User: How can a nanobody grip a helical surface where glutamates, which are costly to bury without polar partners, lie among aromatic and aliphatic side chains that favor being covered? The target is a tetratricopeptide repeat protein from Enterobacterales.

Target sequence: TRETYNADGVSIIHCYINNKSIDSLYNPIEIREKASQSDDNAQYELGKYHYTCQDYDRGLKWLEKSADHKNIKALFLLAQMYNEGDGVKEDQTKYFSYLLKAAQLGLSDAQVEIGYLYLVGEGVEKNLPEAYQWHIKAAEQGNVHAHYNLGWIYQNGDGTEKNLDKAKFHFTVAAKSGMREAYEELKKLESNK

Starting nanobody: QWQLVESGGGLVQAGGSLRLSCTASGRSLSVYRVGWYRQTAGNEREWVAYINFFGYTNYADSVKGRFTISRDNAKNTVYLQMNSLKPEDTAVYYCAASKPFYGSDFREEGINSWGQGTPVTVSS

Here is the predicted structure of the unmutated complex.
């Protein structure tokens, strides 16, 4: 690692892998002190720093402490670590568990991802009604991917009654946010009736 | 973890056809968005086509009507059928997959897994 200072004189620690800077930690003394005092954001920052620097043991330790305090970012990062086996043995059960906690705390990206897992039956028993409900929660927060998926869900009747008018509505919302796939599906539905 | 393996590249005369295959081990491709990029020497990779979980297919304008992407879940394989090939289709073709579907952005920075590439040469 290498310590530098920003324009305000604040200490910045960088980690280097193969002579390439991978990540940095700002105010390292302050962050460590706050993390020791159970500041969940500091625990997350410290854990993310160690994880990115491939100190997986310390990274995991701090991320788990942060997640125990219901820090959404820590929960989501832990989910991705177990999904990919990054620094831990791949564990689809832990992936689902951490992801669900983040979704229950309101992270719309986690809600879409949980909804998708129920839709495909990966790591959890397929459950179309549950998939539908999670996508609705994410769409209520404006999540564009949730709107796109709801377009397909209503078009196919996946976990809800088939409803082409609602499918068009959700594709329209996603298309207005710049999502080309939604625009193209909307065109197909309007052409084929 | 898991890997993508392309096959089916080679030398073909203009107007001819090739079918590229992309097979995965370790994960089911049917739950991912899977597609193809291509790259000519000295240029950036360019997107060609993709297929998502719902069966939506999309194609770059330069290949629309000539290329078809499809999926065989039983073989855990995605195919790119390339018809009416032109010399400008000459490139190294890469299979690419992104994790659970997240919309229209089959962009390079959103790709989770890449194949090693299969060269395609279309002679005039």
């Amino acid at each position: 690692t290498r310590e530098t200072y920003n324009a305000d004189g604040v200490s910045i620690i960088h980690c280097y892998i193969n002579n390439k800077s991978i990540d940095s930690l700002y105010n390292p003394i302050e962050i460590r002190e706050k993390a020791s005092q159970s500041d969940d954001n500091a625990q997350y920052e410290l854990g993310k720093y160690h994880y990115t620097c491939q100190d997986y043991d310390r990274g995991l330790k701090w991320l788990e402490k942060s997640a125990d305090h219901k820090n959404i970012k820590a929960l989501f990062l832990l989910a991705q670590m177990y999904n990919e086996g990054d620094g831990v043995k791949e564990d689809q059960t832990k992936y689902f568990s951490y992801l669900l906690k983040a979704a229950q705390l309101g992270l719309s990206d986690a809600q879409v991802e949980i909804g998708y897992l129920y839709l495909v039956g990966e790591g959890v028993e397929k459950n179309l009604p549950e998939a539908y409900q999670w996508h609705i929660k994410a769409a209520e927060q404006g999540n564009v991917h949730a709107h796109y998926n709801l377009g397909w869900i209503y078009q196919n009747g996946d976990g809800t009654e088939k409803n082409l008018d609602k499918a068009k509505f959700h594709f329209t919302v996603a298309a207005k946010s710049g999502m080309r796939e939604a625009y193209e599906e909307l065109k197909k539905l309007e052409s084929n009736k | 973890q898991w890997q993508l393996v392309e096959s089916g590249g080679g030398l073909v005369q203009a107007g001819g056809s090739l079918r590229l295959s992309c097979t995965a081990s370790g994960r089911s491709l049917s739950v991912y968005r899977v597609g193809w990029y291509r790259q000519t020497a000295g240029n950036e990779r360019e997107w060609v086509a993709y297929i998502n979980f719902f069966g939506y297919t999309n194609y770059a304008d330069s290949v629309k009507g000539r290329f078809t992407i499809s999926r065989d879940n039983a073989k855990n394989t995605v195919y790119l059928q390339m018809n009416s090939l032109k010399p400008e289709d000459t490139a190294v073709y890469y299979c690419a997959a992104s994790k659970p579907f997240y919309g229209s952005d089959f962009r390079e920075e959103g790709i989770n897994s890449w194949g090693q590439g299969t060269p395609v040469t279309v002679s005039s």

Reply: It has to suit both kinds of chemistry, and comparing variants shows how. All structures and outcomes here are computed, with no laboratory measurement behind them. Each variant is made from and compared with the parent sequence, meaning the best design so far. Numbering runs sequentially along each chain and follows no antibody scheme.

User: What does F101L do in CDR3?

Reply: It is a predicted loss. F101 rests against target Y116, whereas the leucine variant cannot be placed reliably. Contact between the aromatic rings may matter in this parent sequence.

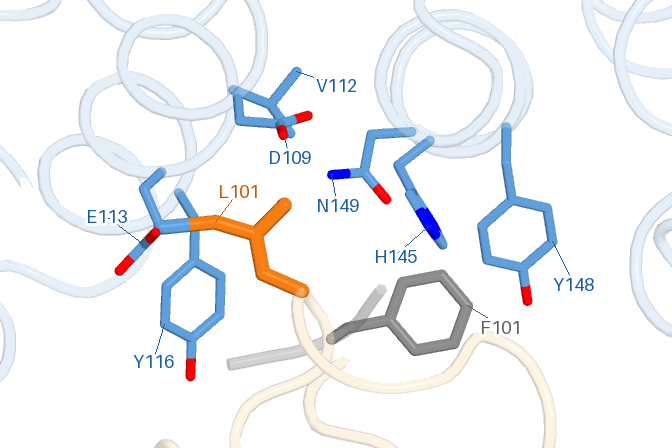
F101L near target E113, Y116 and H145, with the old side chain gray, the new one orange and target residues blue. The close-ups each come from a single predicted structure, whose polar contacts are dashed; some don't hold up in repeat predictions, and the text doesn't count them.

User: And N58L in CDR2?

Reply: Predicted binding is reduced. N58 only grazes target R180, and leucine lies against it but offers nothing to its charge. Elsewhere, binder K99 loses its hydrogen bond to target Q80 and its salt bridge to target E84, which may outweigh the added contact.

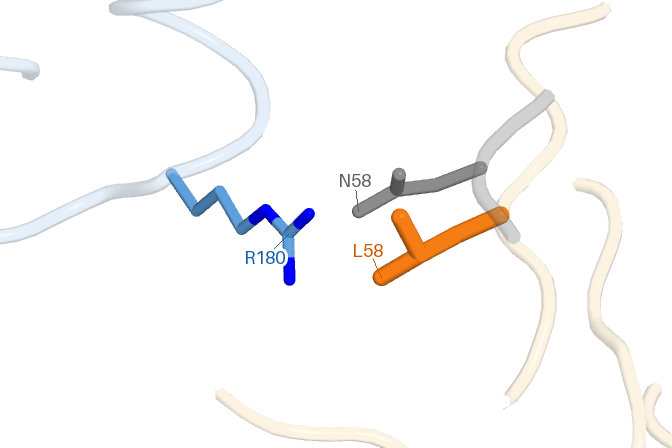
N58L beside target R180.

User: What about Y32M, Y56N and F101I together?

Reply: This variant is a far poorer predicted binder. Binder Y32 has no steady contact beforehand, but Y56 lies along target E181, E184 and E185, and F101 meets target Y116. Removing those rings plausibly costs packing, though no dependable pose emerges and no single substitution can be blamed.

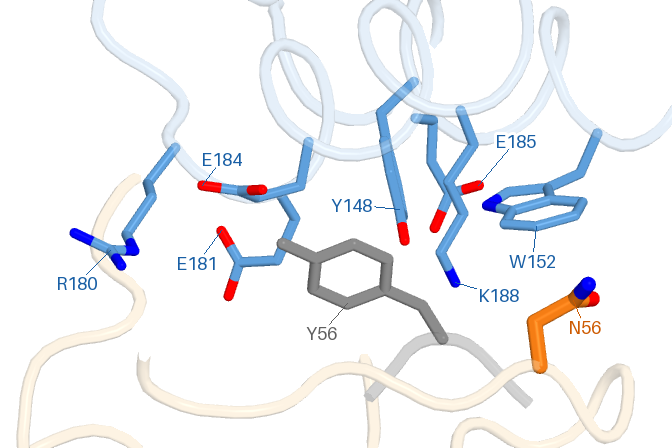
Y56N near target E181, E184 and E185.

User: How does K99N fare?

Reply: It brings a large predicted loss. The lysine bonds to target Q80 and pairs with target E84. Asparagine is shorter and neutral, so it probably cannot do the same, although the variant's placement is too uncertain to tell.

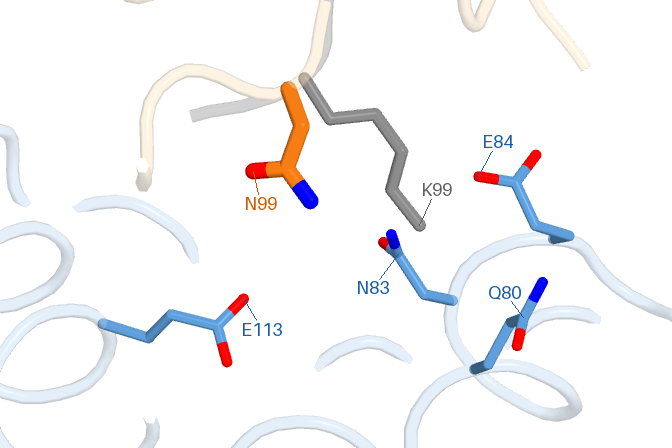
K99N with target Q80, N83, E84 and E113.

User: What happens with V31T in CDR1?

Reply: It is computed to be strongly unfavorable. V31 sits against target V120, and with threonine the model finds no convincing arrangement. Threonine has nearly the same shape but trades a methyl for a hydroxyl, which suggests that this spot needs a nonpolar group.

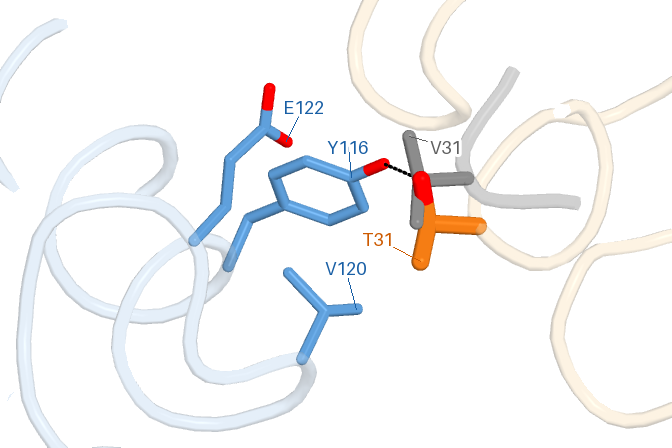
V31T near target Y116, V120 and E122.

User: And N58D?

Reply: Predicted binding is improved, and this variant becomes the parent sequence. The glancing contact with target R180 turns into a salt bridge. Since aspartate is about the size of asparagine, and leucine does worse here, charge is the likely reason.

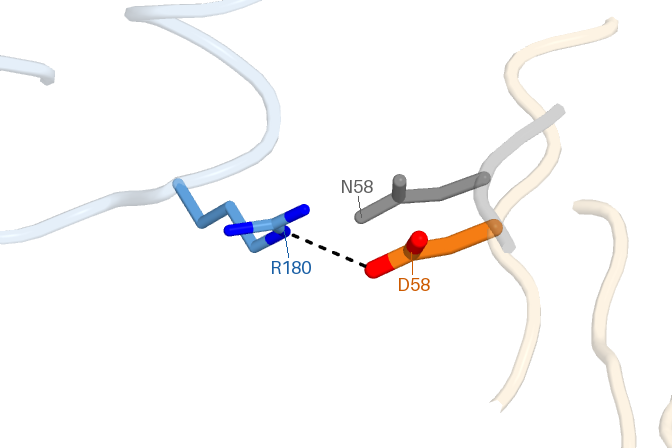
N58D beside target R180.

User: What do R27K, K99H and F101L do together?

Reply: They give a predicted gain, and all three are carried forward. K27 keeps the arginine's hydrogen bond to the backbone of target N83 and adds one to its side chain, but lacks the salt bridge to target E90. Position 99 trades a hydrogen bond with target Q80 for bonding and packing with target E113. L101 touches target V112 and H145 as well as E113 and Y116, which F101 reaches in the parent sequence.

The pose also shifts. Binder W2 gains a hydrogen bond to target E84, and binder S28 and S30 to target E122, while V31 loses its backbone bond to target Y116 and its contact with E122. F101L alone is unfavorable in the starting sequence, so its effect may depend on context, and the credit belongs to the set.

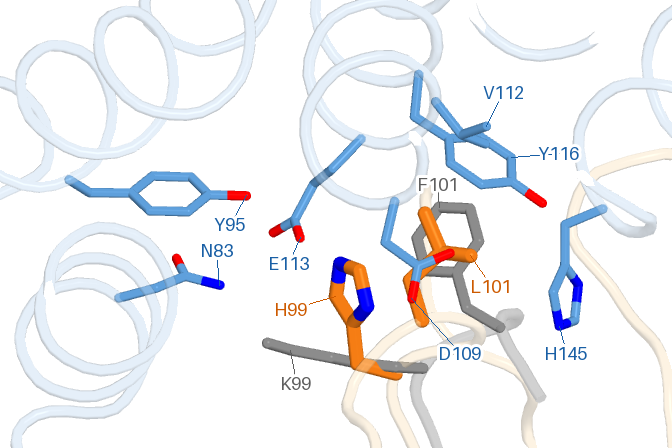
F101L and K99H among target V112, E113, Y116 and H145.

User: What about Y56L?

Reply: Predicted binding is unchanged, so the parent sequence keeps tyrosine. Leucine still touches target E181 and exchanges target E184 and E185 for W152, apparently an even trade.

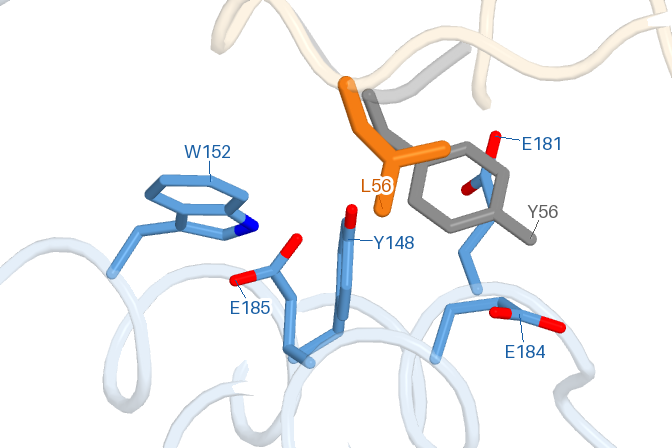
Y56L near target W152, E181, E184 and E185.

User: And E108A in CDR3?

Reply: It is computed to be neutral and is not kept. Neither side chain makes a lasting contact with the target.

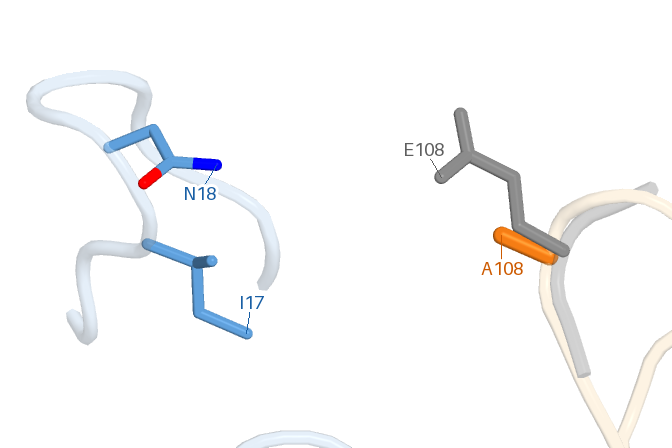
E108A with target I17 and N18.

User: How does Y32D compare?

Reply: Predicted binding is sharply reduced. In this parent sequence, Y32 hydrogen-bonds to target N83 and E84 and leans on the latter. Aspartate holds neither, probably because it is too short and is repelled by E84. The binder shifts and picks up other contacts, including a salt bridge from K27 to target E84, but H99 loses its packing against target E113, and L101 leaves target V112 and Y116.

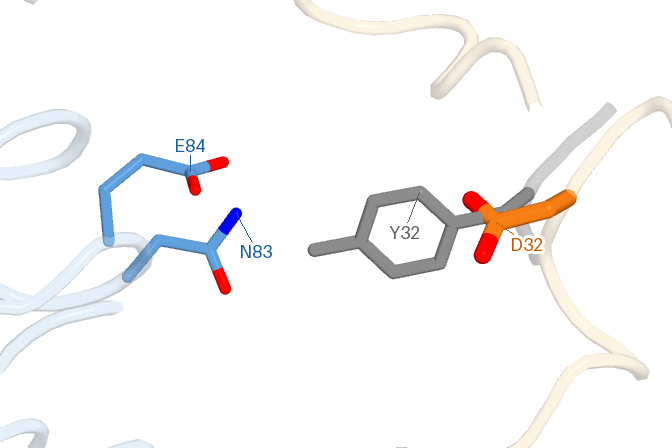
Y32D beside target N83 and E84.

User: What about K27R, D105G and G110N together?

Reply: The result is a poorer predicted binder. R27 forms salt bridges with target E84 and E90, but G105 gives up the aspartate's salt bridge to target K48, and position 110 has no steady contact either way. Binder S30 and Y32 also lose their hydrogen bonds to the target. New charge pairs evidently need not repay losses elsewhere, though the individual effects cannot be separated.

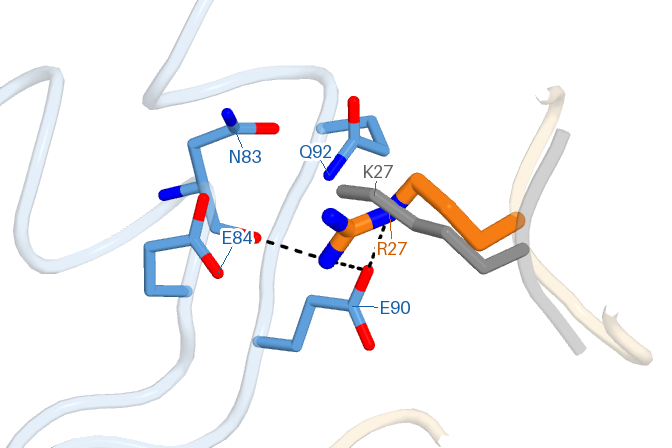
K27R near target N83, E84, E90 and Q92.

User: What does Y102N do?

Reply: It is computed to be favorable and joins the parent sequence. Y102 lies against target Q80 and E84 and bonds to target N83, while asparagine has no steady partner. Elsewhere, binder Q1 gains a backbone-to-backbone hydrogen bond with target E84, binder N52 bonds to target E181, and L101 loses contact with target Y116. Removing the ring may let the binder settle better, but the local contacts do not explain the gain.

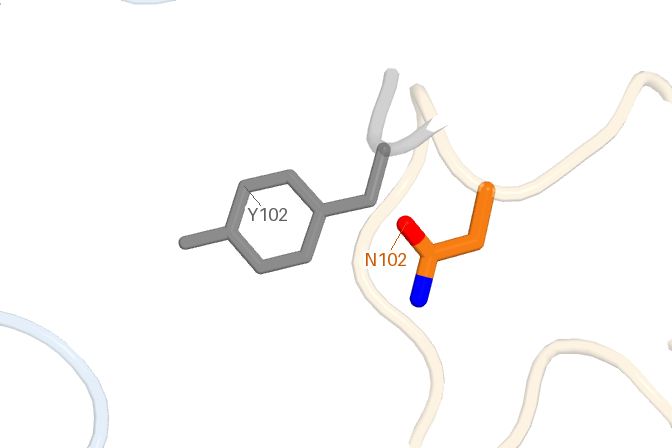
Y102N, with the old binder laid onto the new pose and no target residue close enough to draw.

User: And G26K?

Reply: There is no predicted gain or loss, so glycine stays. Both residues merely brush target E90, and the added positive charge forms no salt bridge.

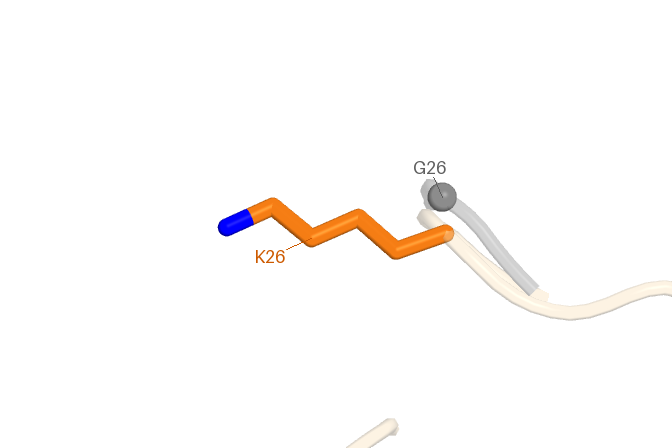
G26K, with no target residue near enough to draw.

User: What comes of G26H, F53W and P100I together?

Reply: They amount to a predicted loss. H26, like glycine, only skims target E90. F53 covers target Y116, L119 and V120, whereas tryptophan keeps Y116 but turns toward target H145, Y148, N149 and M179. I100 retains proline's contact with target Y116 and adds a backbone bond to target H145. Binder V31 also loses target V120, so uncovering that hydrophobic patch may be the cost, though no substitution is tested alone.

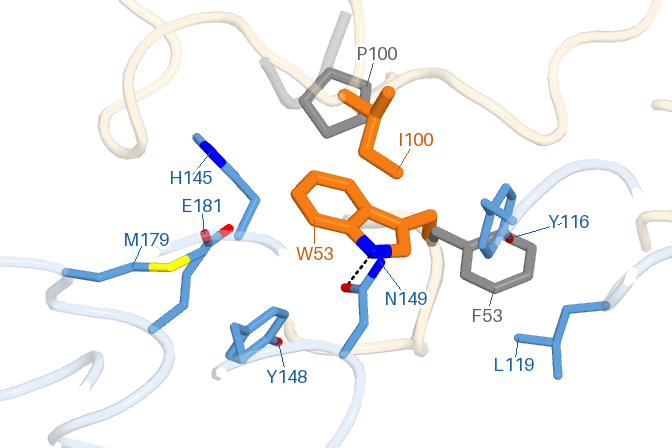
F53W and P100I among target Y116, L119, H145, Y148 and N149.

User: And S30L?

Reply: Predicted binding stays about the same, and serine remains. Either side chain rests against target V120, and a new hydrogen bond from binder Y56 to target R180 brings no evident benefit.

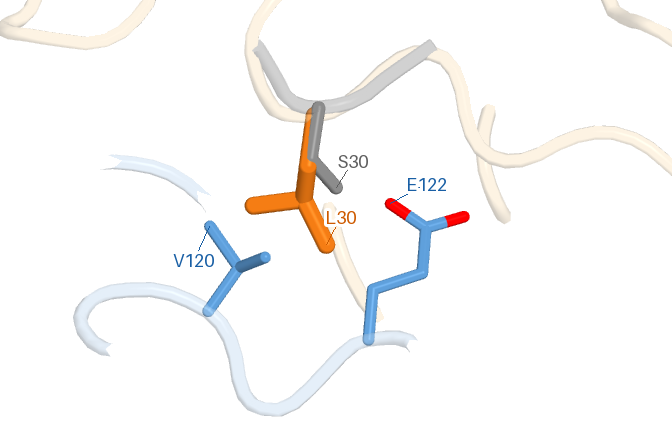
S30L near target V120 and E122.

User: Which design is best overall?

Reply: The one carrying R27K, N58D, K99H, F101L and Y102N. It is a far better predicted binder than the start, with a confidently modelled interface.

Its sequence: QWQLVESGGGLVQAGGSLRLSCTASGKSLSVYRVGWYRQTAGNEREWVAYINFFGYTDYADSVKGRFTISRDNAKNTVYLQMNSLKPEDTAVYYCAASHPLNGSDFREEGINSWGQGTPVTVSS

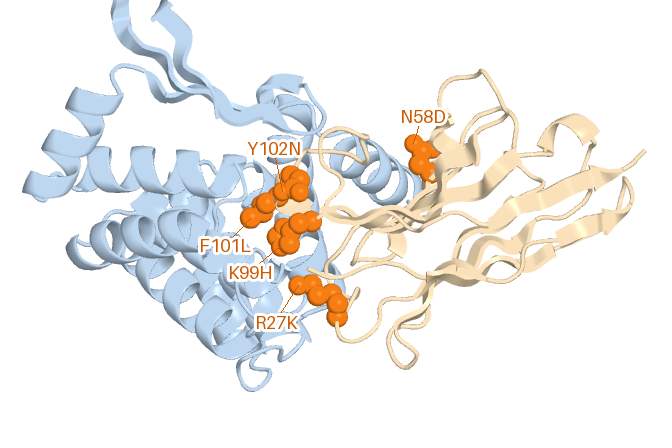
The whole final complex, with the target pale blue, the binder pale orange and side chains that differ from the start as orange spheres.

User: What does this target want from a binder?

Reply: The predictions favor a nonpolar center. Binder V31, F53 and P100 cover the patch formed by target Y116, L119 and V120, while F54 meets target Y148 and W152. Binder H99 and L101, favored as a set with K27, sit against target E113.

Around that center, they favor matched polar groups: aspartate at binder position 58 for target R180, binder R33, Y50 and N52 for target E181, and binder K27 and Y32 for the target's N83, E84 and E90 region. Asparagine is preferred to tyrosine at binder position 102, while positions 26, 30, 56 and 108 tolerate the single substitutions tried.

They argue against a hydroxyl at binder position 31, an acid at 32, leucine at 58 and asparagine at 99, and against combinations that add contacts while uncovering target V120 or breaking the hydrogen bonds of binder Y32.